# An antibody Fv against a bacterial cupin-domain protein

The surface this binder covers is a patchwork of loops, a short helical turn and pieces of strand, with charged side chains lying among nonpolar ones. It belongs to the (S)-ureidoglycine aminohydrolase cupin domain-containing protein of a Gammaproteobacteria bacterium. Every structure and binding effect described here is computed, not measured.

Target sequence: MHSKSRLTIVFLCAGLLSPTIADNQNLKTVLPAKISKDDSTGMIFHREDMTATTHSDGHQTEDVTTMLSSDGKFSSGMYRSGKTRLEISRPYGVNEFMYFLSGSITLTSSDGSVMTVHAGEAVTIPKEWTGIFDTDGYEKIWVIHSSDE

Starting Fv: VH: DVQLQESGPSLVKPSQTLSLTCSVTGDSIKINALSWIRKFPGNRLEYMGFVTLNGYTYYNPSLKSRISITRDTSKNQYYLDLNSVTTEDTATYYCANLSNGYWGQGTLVTVSA VL: DIVLTQSPATLSVTPGNSVSLSCRASQSISNKLHWYQQKSHESPRLLIKYANQLQSGIPSRFSGSGSGTDFTLSINSVETEDFGMYFCQQRFDLPRTFGGGTKLEIK

Folding the sequences together gives this model.
């Protein structure tokens, strides 16, 4: 989707390192952003700012960014996904914390190790990770740190 | 409930900037983002973009970077600026939250010499 | 952009009869289709969310159905206050898009 915000690209290694020298005018006050109990039940995906995507393999995702830091390097939100299998052959590109509210994922790292993360559990994926991300569907709370900016 | 009200000029000259305000009253907790939509003569509706309470924006690519949507959370106001207008920008402009079905009354803006 | 095609463009009906309005999407949008009514000189009024969820305060003679690409708004026993324009709107993708509308008018 050419019109999608860069925030909806959870699995992209942005790749372009751009030295950004922030000044005081780029550091505007960002208010605390709550993910409420109702949001966690999936009501957040009814928000005006929800972005949906149909991916090339046909699976659908919904993404709501609840907070983006003024420097663009720290963000959080909620995401849900249908069934998919993704091969991450280049580094993941961001550090991402994921807390699963429903469903599960299976991560097969490039060294062959396998981990399944279920609802009620969390995983953090480092920016250098490569492997296979496999799921029958899930819903997560996520936090992303990007050092490429 | 939430009430939305557009305000601003009804006539703008070509090449000028169209500037509108949306005032939000009532239970604003249900507004996480505010959208602008316009209705052209002939009933065609065009989604222009949104801004969130946290300042994140989306703009329809069709507006070719002429658009700016901002907000002032202390005043519960949202703003639309559309630069370099032409007669093709003549429309009724609405602020809205489509997710909850809240719309302003709409304001007709005519772009004419 | 996702194109929504509404048909018919105009629908003439005698009050008391039932009608169906069509909205077809250029790609699957799952159930993410809303229906609005707009009468002359009024703001759009949300009738149906997510293809089939009737909104509070909307008469039960209105109903919606469909999924994927084909959606229908049905009005059983049309009343005189129902005449006006009806739009479908998708919230699957950005930009949000609207159908061209169906004008419901008295026969």
């Amino acid at each position: 989707m050419h019109s999608k915000s860069r925030l909806t690209i959870v699995f992209l290694c942005a790749g372009l390192l751009s030295p950004t020298i922030a000044d005081n005018q780029n550091l505007k006050t960002v208010l605390p952003a709550k993910i409420s109990k109702d949001d966690s039940t999936g009501m957040i995906f009814h928000r005006e700012d929800m972005t949906a995507t149909t991916h090339s393999d046909g699976h659908q995702t919904e993404d709501v960014t609840t907070m983006l830091s003024s420097d663009g390097k720290f963000s959080s939100g909620m995401y849900r996904s249908g069934k998919t299998r993704l091969e991450i052959s280049r580094p993941y590109g961001v550090n991402e914390f994921m807390y699963f509210l429903s469903g599960s994922i299976t991560l097969t790292s490039s060294d062959g190790s396998v981990m399944t993360v279920h609802a009620g559990e969390a995983v953090t994926i480092p920016k250098e990770w490569t492997g296979i991300f496999d799921t029958d569907g899930y819903e997560k709370i996520w936090v992303i740190h990007s050092s490429d900016e | 409930d939430v009430q939305l009200q557009e305000s601003g000029p009804s006539l703008v000259k070509p090449s000028q900037t169209l500037s509108l305000t949306c005032s939000v009253t009532g239970d604003s907790i249900k507004i996480n983002a505010l959208s602008w939509i316009r209705k052209f003569p002939g009933n065609r509706l065009e989604y222009m973009g949104f801004v969130t309470l946290n300042g994140y924006t989306y703009y329809n690519p069709s507006l070719k970077s002429r658009i700016s949507i901002t907000r002032d959370t202390s005043k519960n106001q949202y703003y639309l600026d559309l630069n370099s207008v032409t007669t093709e920008d003549t429309a009724t402009y609405y602020c809205a939250n489509l997710s909850n079905g809240y719309w302003g009354q709409g304001t007709l803006v005519t772009v004419s010499a | 952009d996702i194109v929504l095609t509404q048909s018919p463009a105009t629908l003439s009906v005698t009050p008391g009869n039932s009608v169906s309005l069509s909205c077809r999407a250029s790609q699957s949008i799952s159930n993410k289709l809303h229906w609005y009514q707009q009468k002359s000189h009024e703001s759009p009024r949300l009738l149906i969310k997510y293809a089939n969820q009737l909104q509070s305060g909307i008469p039960s003679r209105f109903s919606g159905s469909g999924s994927g690409t084909d959606f229908t708004l049905s009005i059983n026993s049309v009343e005189t206050e129902d005449f006006g324009m009806y739009f479908c709107q998708q919230r699957f993708d950005l930009p949000r898009t609207f159908g061209g509308g169906t004008k419901l008018e008295i026969k």

Binder residues carry H: for the heavy chain or L: for the light chain, and target residues have no prefix. Numbering is sequential along each chain and follows no antibody scheme. Each round alters the running best, which at first is the starting Fv.

## The heavy chain around Glu48 and Asp49

Round 1. Following H:F50S, the target is predicted to be bound far worse than by the running best. H:Phe50, in CDR-H2, rests against Asp49. Serine replaces a broad nonpolar ring with a small hydroxyl group, which plausibly leaves a gap. The variant cannot be placed reliably on the target, so its contacts are unknown.

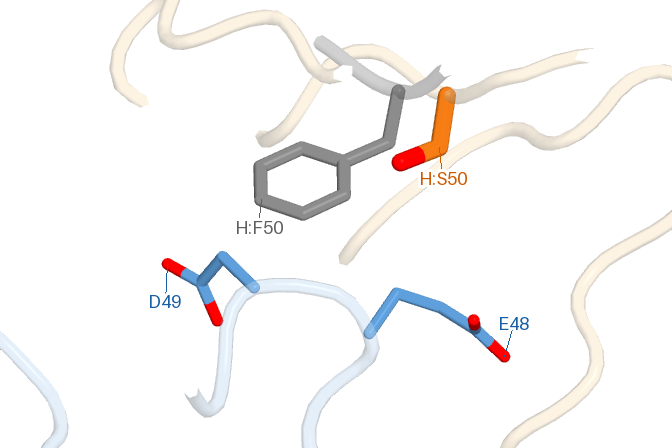
H:F50S beside Glu48 and Asp49, with the old side chain in gray, the new one in orange and target residues in blue. The close-ups each come from a single predicted structure, whose polar contacts are dashed; the text follows the consensus of the predictions, so the two can differ.

Round 2. Relative to the running best, H:A96Y is predicted to bind far worse. H:Ala96, at the base of CDR-H3, only grazes Glu48. No dependable binding geometry emerges with tyrosine, whose ring may be too bulky for the place where the loop leaves the framework.

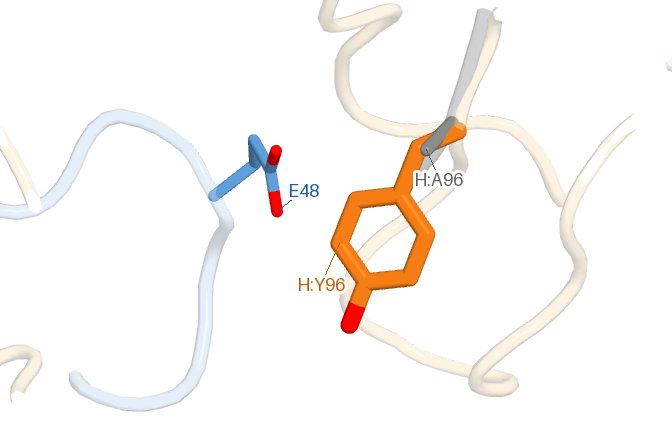
H:A96Y near Glu48, with the variant laid onto the earlier design's pose.

Round 3. The model suggests that H:A33G/H:L98F leaves affinity far lower than before. H:Ala33 in CDR-H1 and H:Leu98 in CDR-H3 both lie against Glu48, and the leucine's backbone hydrogen-bonds to it. The variant's placement is uncertain. Glycine could loosen one loop, or phenylalanine could crowd the other, but the effects cannot be separated.

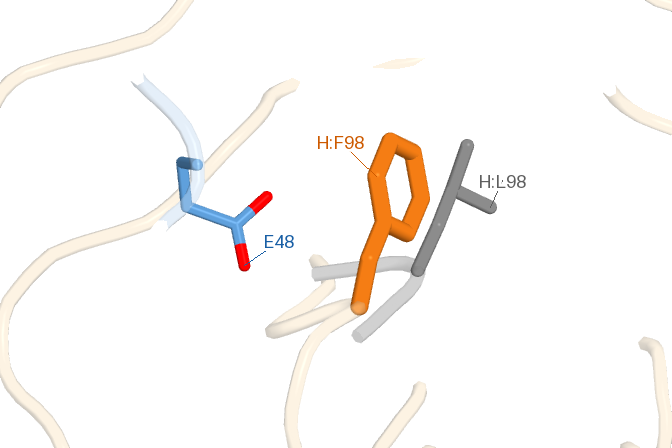
The H:L98F swap, shown with Glu48.

Round 4. Think of H:F50L as a predicted upgrade to binding. Where phenylalanine meets Asp49, leucine meets both Glu48 and Asp49. The binder shifts on the target, and L:Phe92 gains contact with Thr53. Taken with the serine result, this suggests that the position needs nonpolar bulk, and that a branched side chain fits the acidic residues' carbon stems better than a flat ring. H:F50L joins the running best.

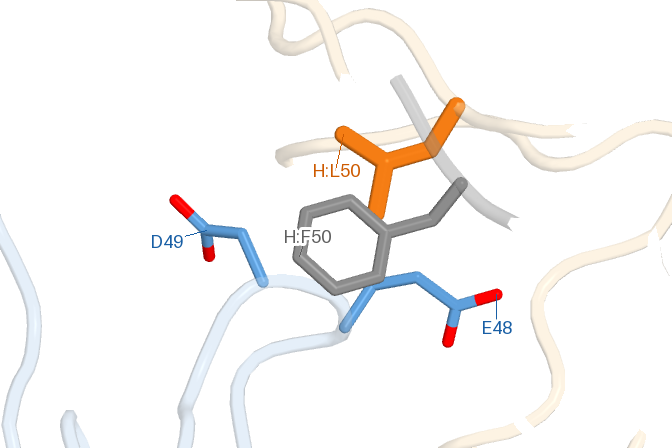
H:F50L beside Glu48 and Asp49.

## The light chain from His46 to the neighbouring strand

Round 5. Following L:F92G, the target is expected to be bound far worse than by the running best. L:Phe92 in CDR-L3 hydrogen-bonds backbone to backbone with Ala52 and lies across Ala52, Thr53 and Gln60. Glycine could in principle keep that bond, yet the variant finds no convincing position. Loss of the ring's surface and a more flexible loop are both plausible causes.

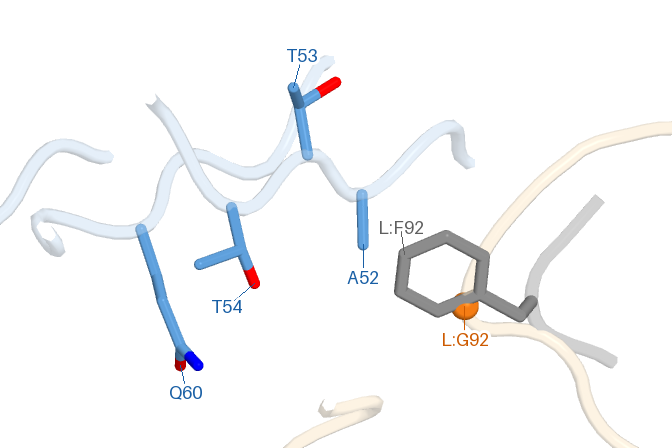
L:F92G with Ala52, Thr53, Thr54 and Gln60.

Round 6. Relative to the running best, L:Y50F is predicted to bind worse. L:Tyr50 in CDR-L2 leans on His46 and hydrogen-bonds to it. Phenylalanine keeps the contact but, lacking the hydroxyl, loses the bond. A purely nonpolar ring appears to be a poorer neighbour for this histidine.

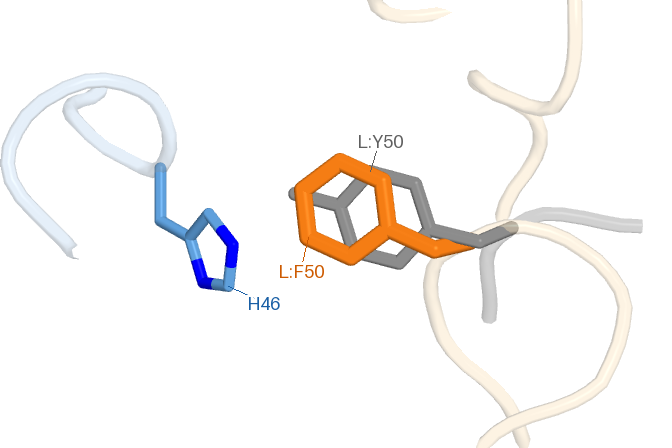
L:Y50F next to His46.

Round 7. The model suggests that H:N97S/L:L94I leaves affinity much lower than before. In the running best, H:Asn97 in CDR-H3 just brushes Glu48, while L:Leu94 in CDR-L3 sits against Thr51. Both swaps look mild, although serine is shorter than asparagine and isoleucine branches closer to the backbone than leucine. The variant yields no trustworthy structure, and neither swap can be singled out.

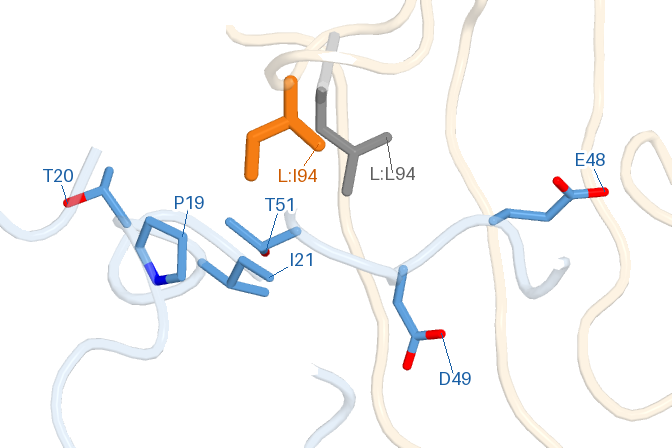
The L:L94I swap, with target residues including Glu48, Asp49 and Thr51.

## The second CDR of each chain

Round 8. Think of H:Y56N as an upgrade to modelled binding. H:Tyr56 in CDR-H2 makes only glancing contact with Leu27. Asparagine instead settles against Leu68 and hydrogen-bonds to its backbone. The binder shifts, and nearby H:Asn54 gains contact with Leu31, including a bond between their backbones. The smaller amide probably lets the loop approach the target's main chain. The running best now carries H:F50L/H:Y56N.

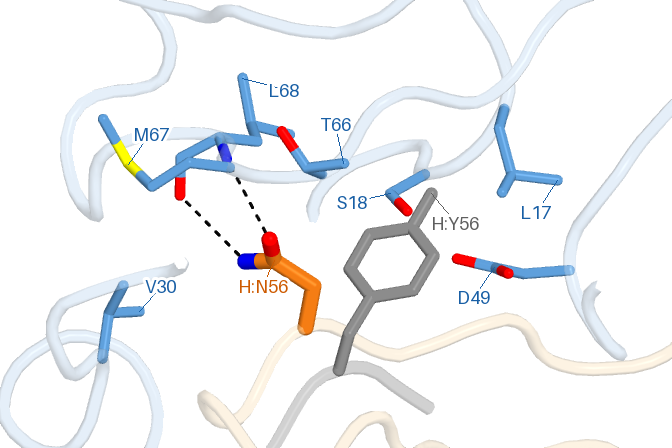
H:Y56N, with target residues including Val30, Thr66, Met67 and Leu68.

Round 9. Following L:Q55E, the target is predicted to be bound about as well as by the running best. Neither glutamine nor glutamate at this CDR-L2 position makes lasting contact with the target, so the added charge seems too remote to matter. The swap is not kept.

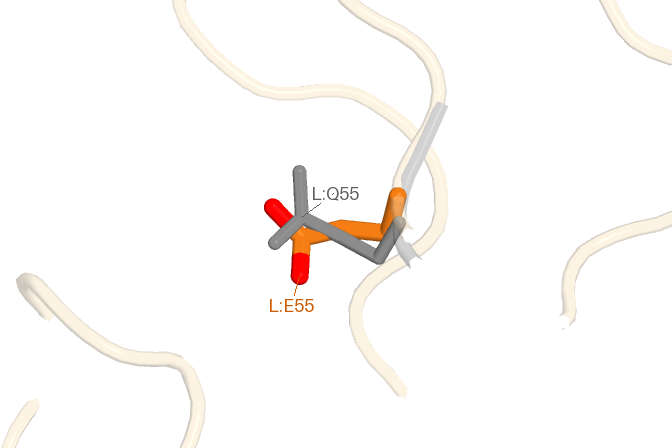
L:Q55E, with no target residue close enough to draw.

Round 10. Relative to the running best, H:S35N/H:N54I is expected to bind far worse. H:Ser35 in CDR-H1 hydrogen-bonds to Glu48. H:Asn54 nestles against Leu31 and Ala33, pairs its backbone with that of Leu31, and uses its side chain to bond to the backbones of Leu31 and Thr66. Isoleucine has no polar side-chain group, and the larger H:Asn35 might crowd Glu48. Either could be responsible, and the new complex is too uncertain to inspect.

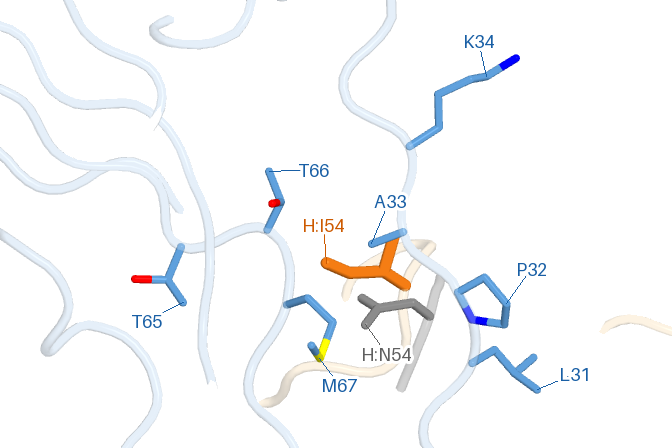
The H:N54I swap laid onto the earlier design's pose, near Leu31, Ala33 and Thr66.

Round 11. The model suggests that H:N54F leaves affinity far lower than before. This time the position changes alone, and no well-defined binding arrangement results. Phenylalanine cannot reproduce the amide's bonds to Leu31 and Thr66, and it may also be too large for the site.

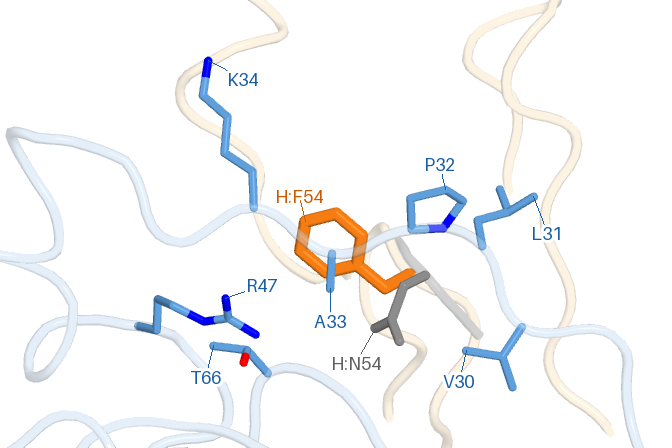
H:N54F, with target residues including Leu31, Pro32, Ala33 and Thr66.

Round 12. Think of H:N54D as a large downgrade to predicted binding. Aspartate loses the hydrogen bonds of H:Asn54 and merely skims Ala33 and Thr66. H:Asn56 also loses its hold on Leu68, and a new contact between L:Phe92 and Thr54 does not compensate. Aspartate has nearly the shape of asparagine, so size is an unlikely explanation. Its charged side chain cannot donate a hydrogen bond to a backbone carbonyl. Isoleucine and phenylalanine cannot either, which points to the amide donor as the important feature.

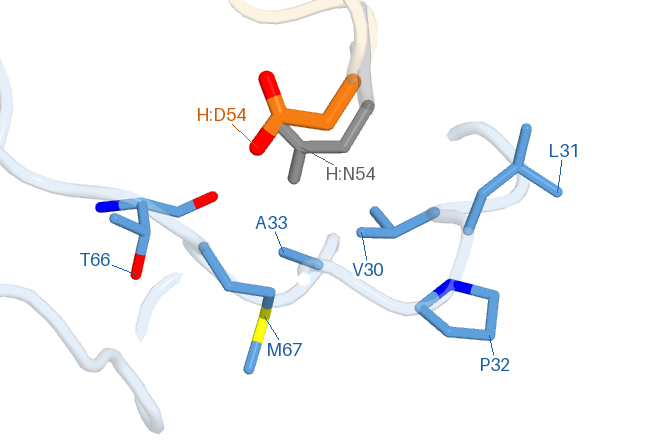
H:N54D, with target residues including Leu31, Ala33 and Thr66.

## Around His46 and the flanks of CDR-H2

Round 13. Following H:I29S/L:Y50D, the target is predicted to be bound better than by the running best. Neither H:Ile29 nor H:Ser29, in CDR-H1, stays in contact with the target. L:Asp50 gives up the tyrosine's hydrogen bond and hardly reaches His46. Meanwhile L:Arg91 in CDR-L3 trades its bonds to the backbones of His46 and Arg47 for bonding to the His46 side chain.

Phenylalanine also loses the tyrosine's bond, with the opposite result, so that bond alone cannot decide the matter. Aspartate might help orient the arginine through its charge, but the benefit could also come indirectly from H:I29S. Both swaps enter the running best.

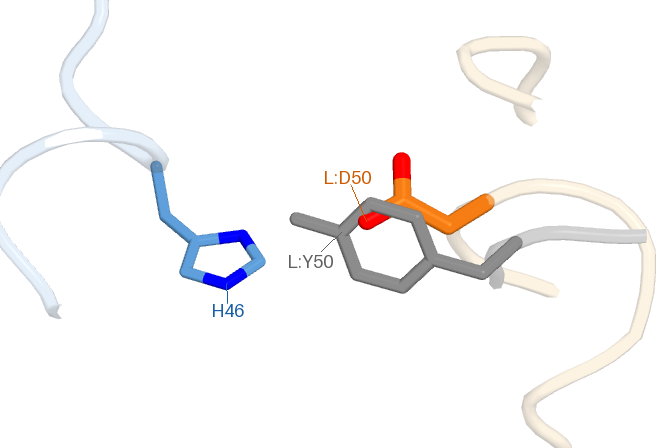
The L:Y50D swap, shown with His46.

Round 14. Relative to the running best, H:T52Y is predicted to bind far worse. H:Thr52 in CDR-H2 lightly touches Arg47 and Asp49. Tyrosine makes fuller contact with Asp49, but across the interface L:Arg91 no longer rests on His46. The larger ring may gain its local contact at the expense of the overall fit.

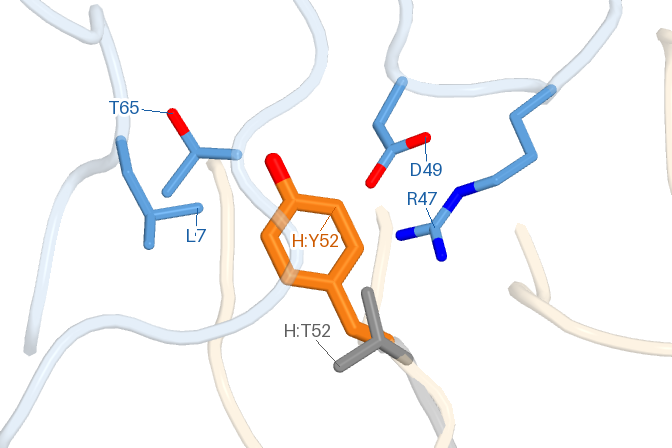
H:T52Y with Leu7, Arg47, Asp49 and Thr65.

Round 15. The model suggests that H:Y58P leaves affinity much lower than before. Neither residue at this CDR-H2 position holds a persistent target contact. However, H:Asn56 loses its bond to the Leu68 backbone, while L:Ser30 gains a bond to Gln60. Proline restricts the backbone and lacks an amide hydrogen, so it may distort the segment that supports H:Asn56.

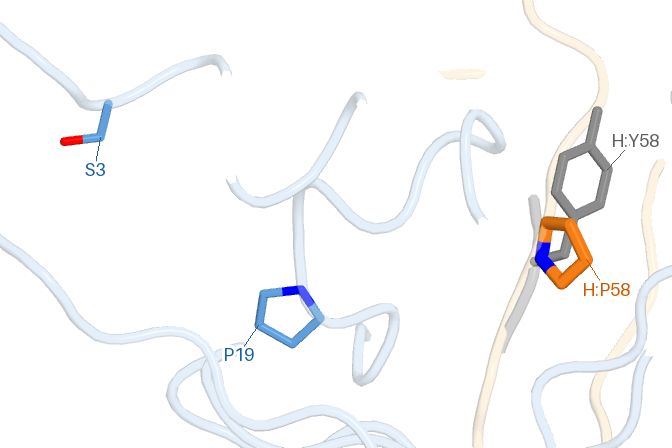
H:Y58P with Ser3 and Pro19.

## The interface as a whole

The best design overall is the one from round 13, carrying H:I29S/H:F50L/H:Y56N/L:Y50D. It is predicted to bind far better than the starting Fv, and its interface is modelled with confidence.

Final Fv: VH: DVQLQESGPSLVKPSQTLSLTCSVTGDSSKINALSWIRKFPGNRLEYMGLVTLNGNTYYNPSLKSRISITRDTSKNQYYLDLNSVTTEDTATYYCANLSNGYWGQGTLVTVSA VL: DIVLTQSPATLSVTPGNSVSLSCRASQSISNKLHWYQQKSHESPRLLIKDANQLQSGIPSRFSGSGSGTDFTLSINSVETEDFGMYFCQQRFDLPRTFGGGTKLEIK

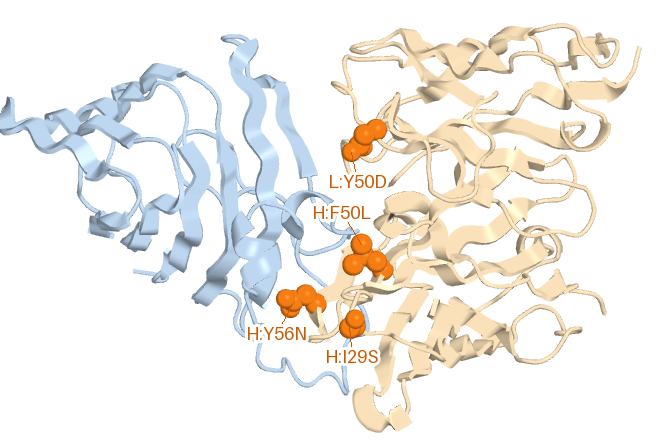
The final complex, with the target in pale blue, the binder in pale orange and side chains that differ from the start as orange spheres.

The predictions favor a binder that surrounds Glu48 and Asp49 with compact side chains and hydrogen-bond donors. H:Ala33, H:Leu50 and H:Leu98 supply nonpolar contact, and the backbones of H:Leu98 and H:Ser99 bond to Glu48. At H:50, leucine is preferred to phenylalanine, and serine fares far worse than either. Further along CDR-H2, the favored side chains are small amides that reach the target's backbone: H:Asn54 at Leu31 and Thr66, and H:Asn56 at Leu68.

On the light chain, the favored design lays nonpolar L:Phe92 and L:Leu94 along the strand from Thr51 to Thr53. Basic side chains supply polar links, with L:Arg91 bonding to His46 and the Phe45 backbone, L:Arg96 to the backbones of Glu48 and Met50, and L:Lys32 forming a salt bridge with Glu62. A polar group seems preferable at L:50, although aspartate is supported only in company with H:Ser29.

The predictions argue against large rings at H:52, H:54 and H:96, aspartate at H:54, glycine at L:92 and proline at H:58. They also counsel care with residues that have little target contact of their own, since these may hold the binding loops in shape.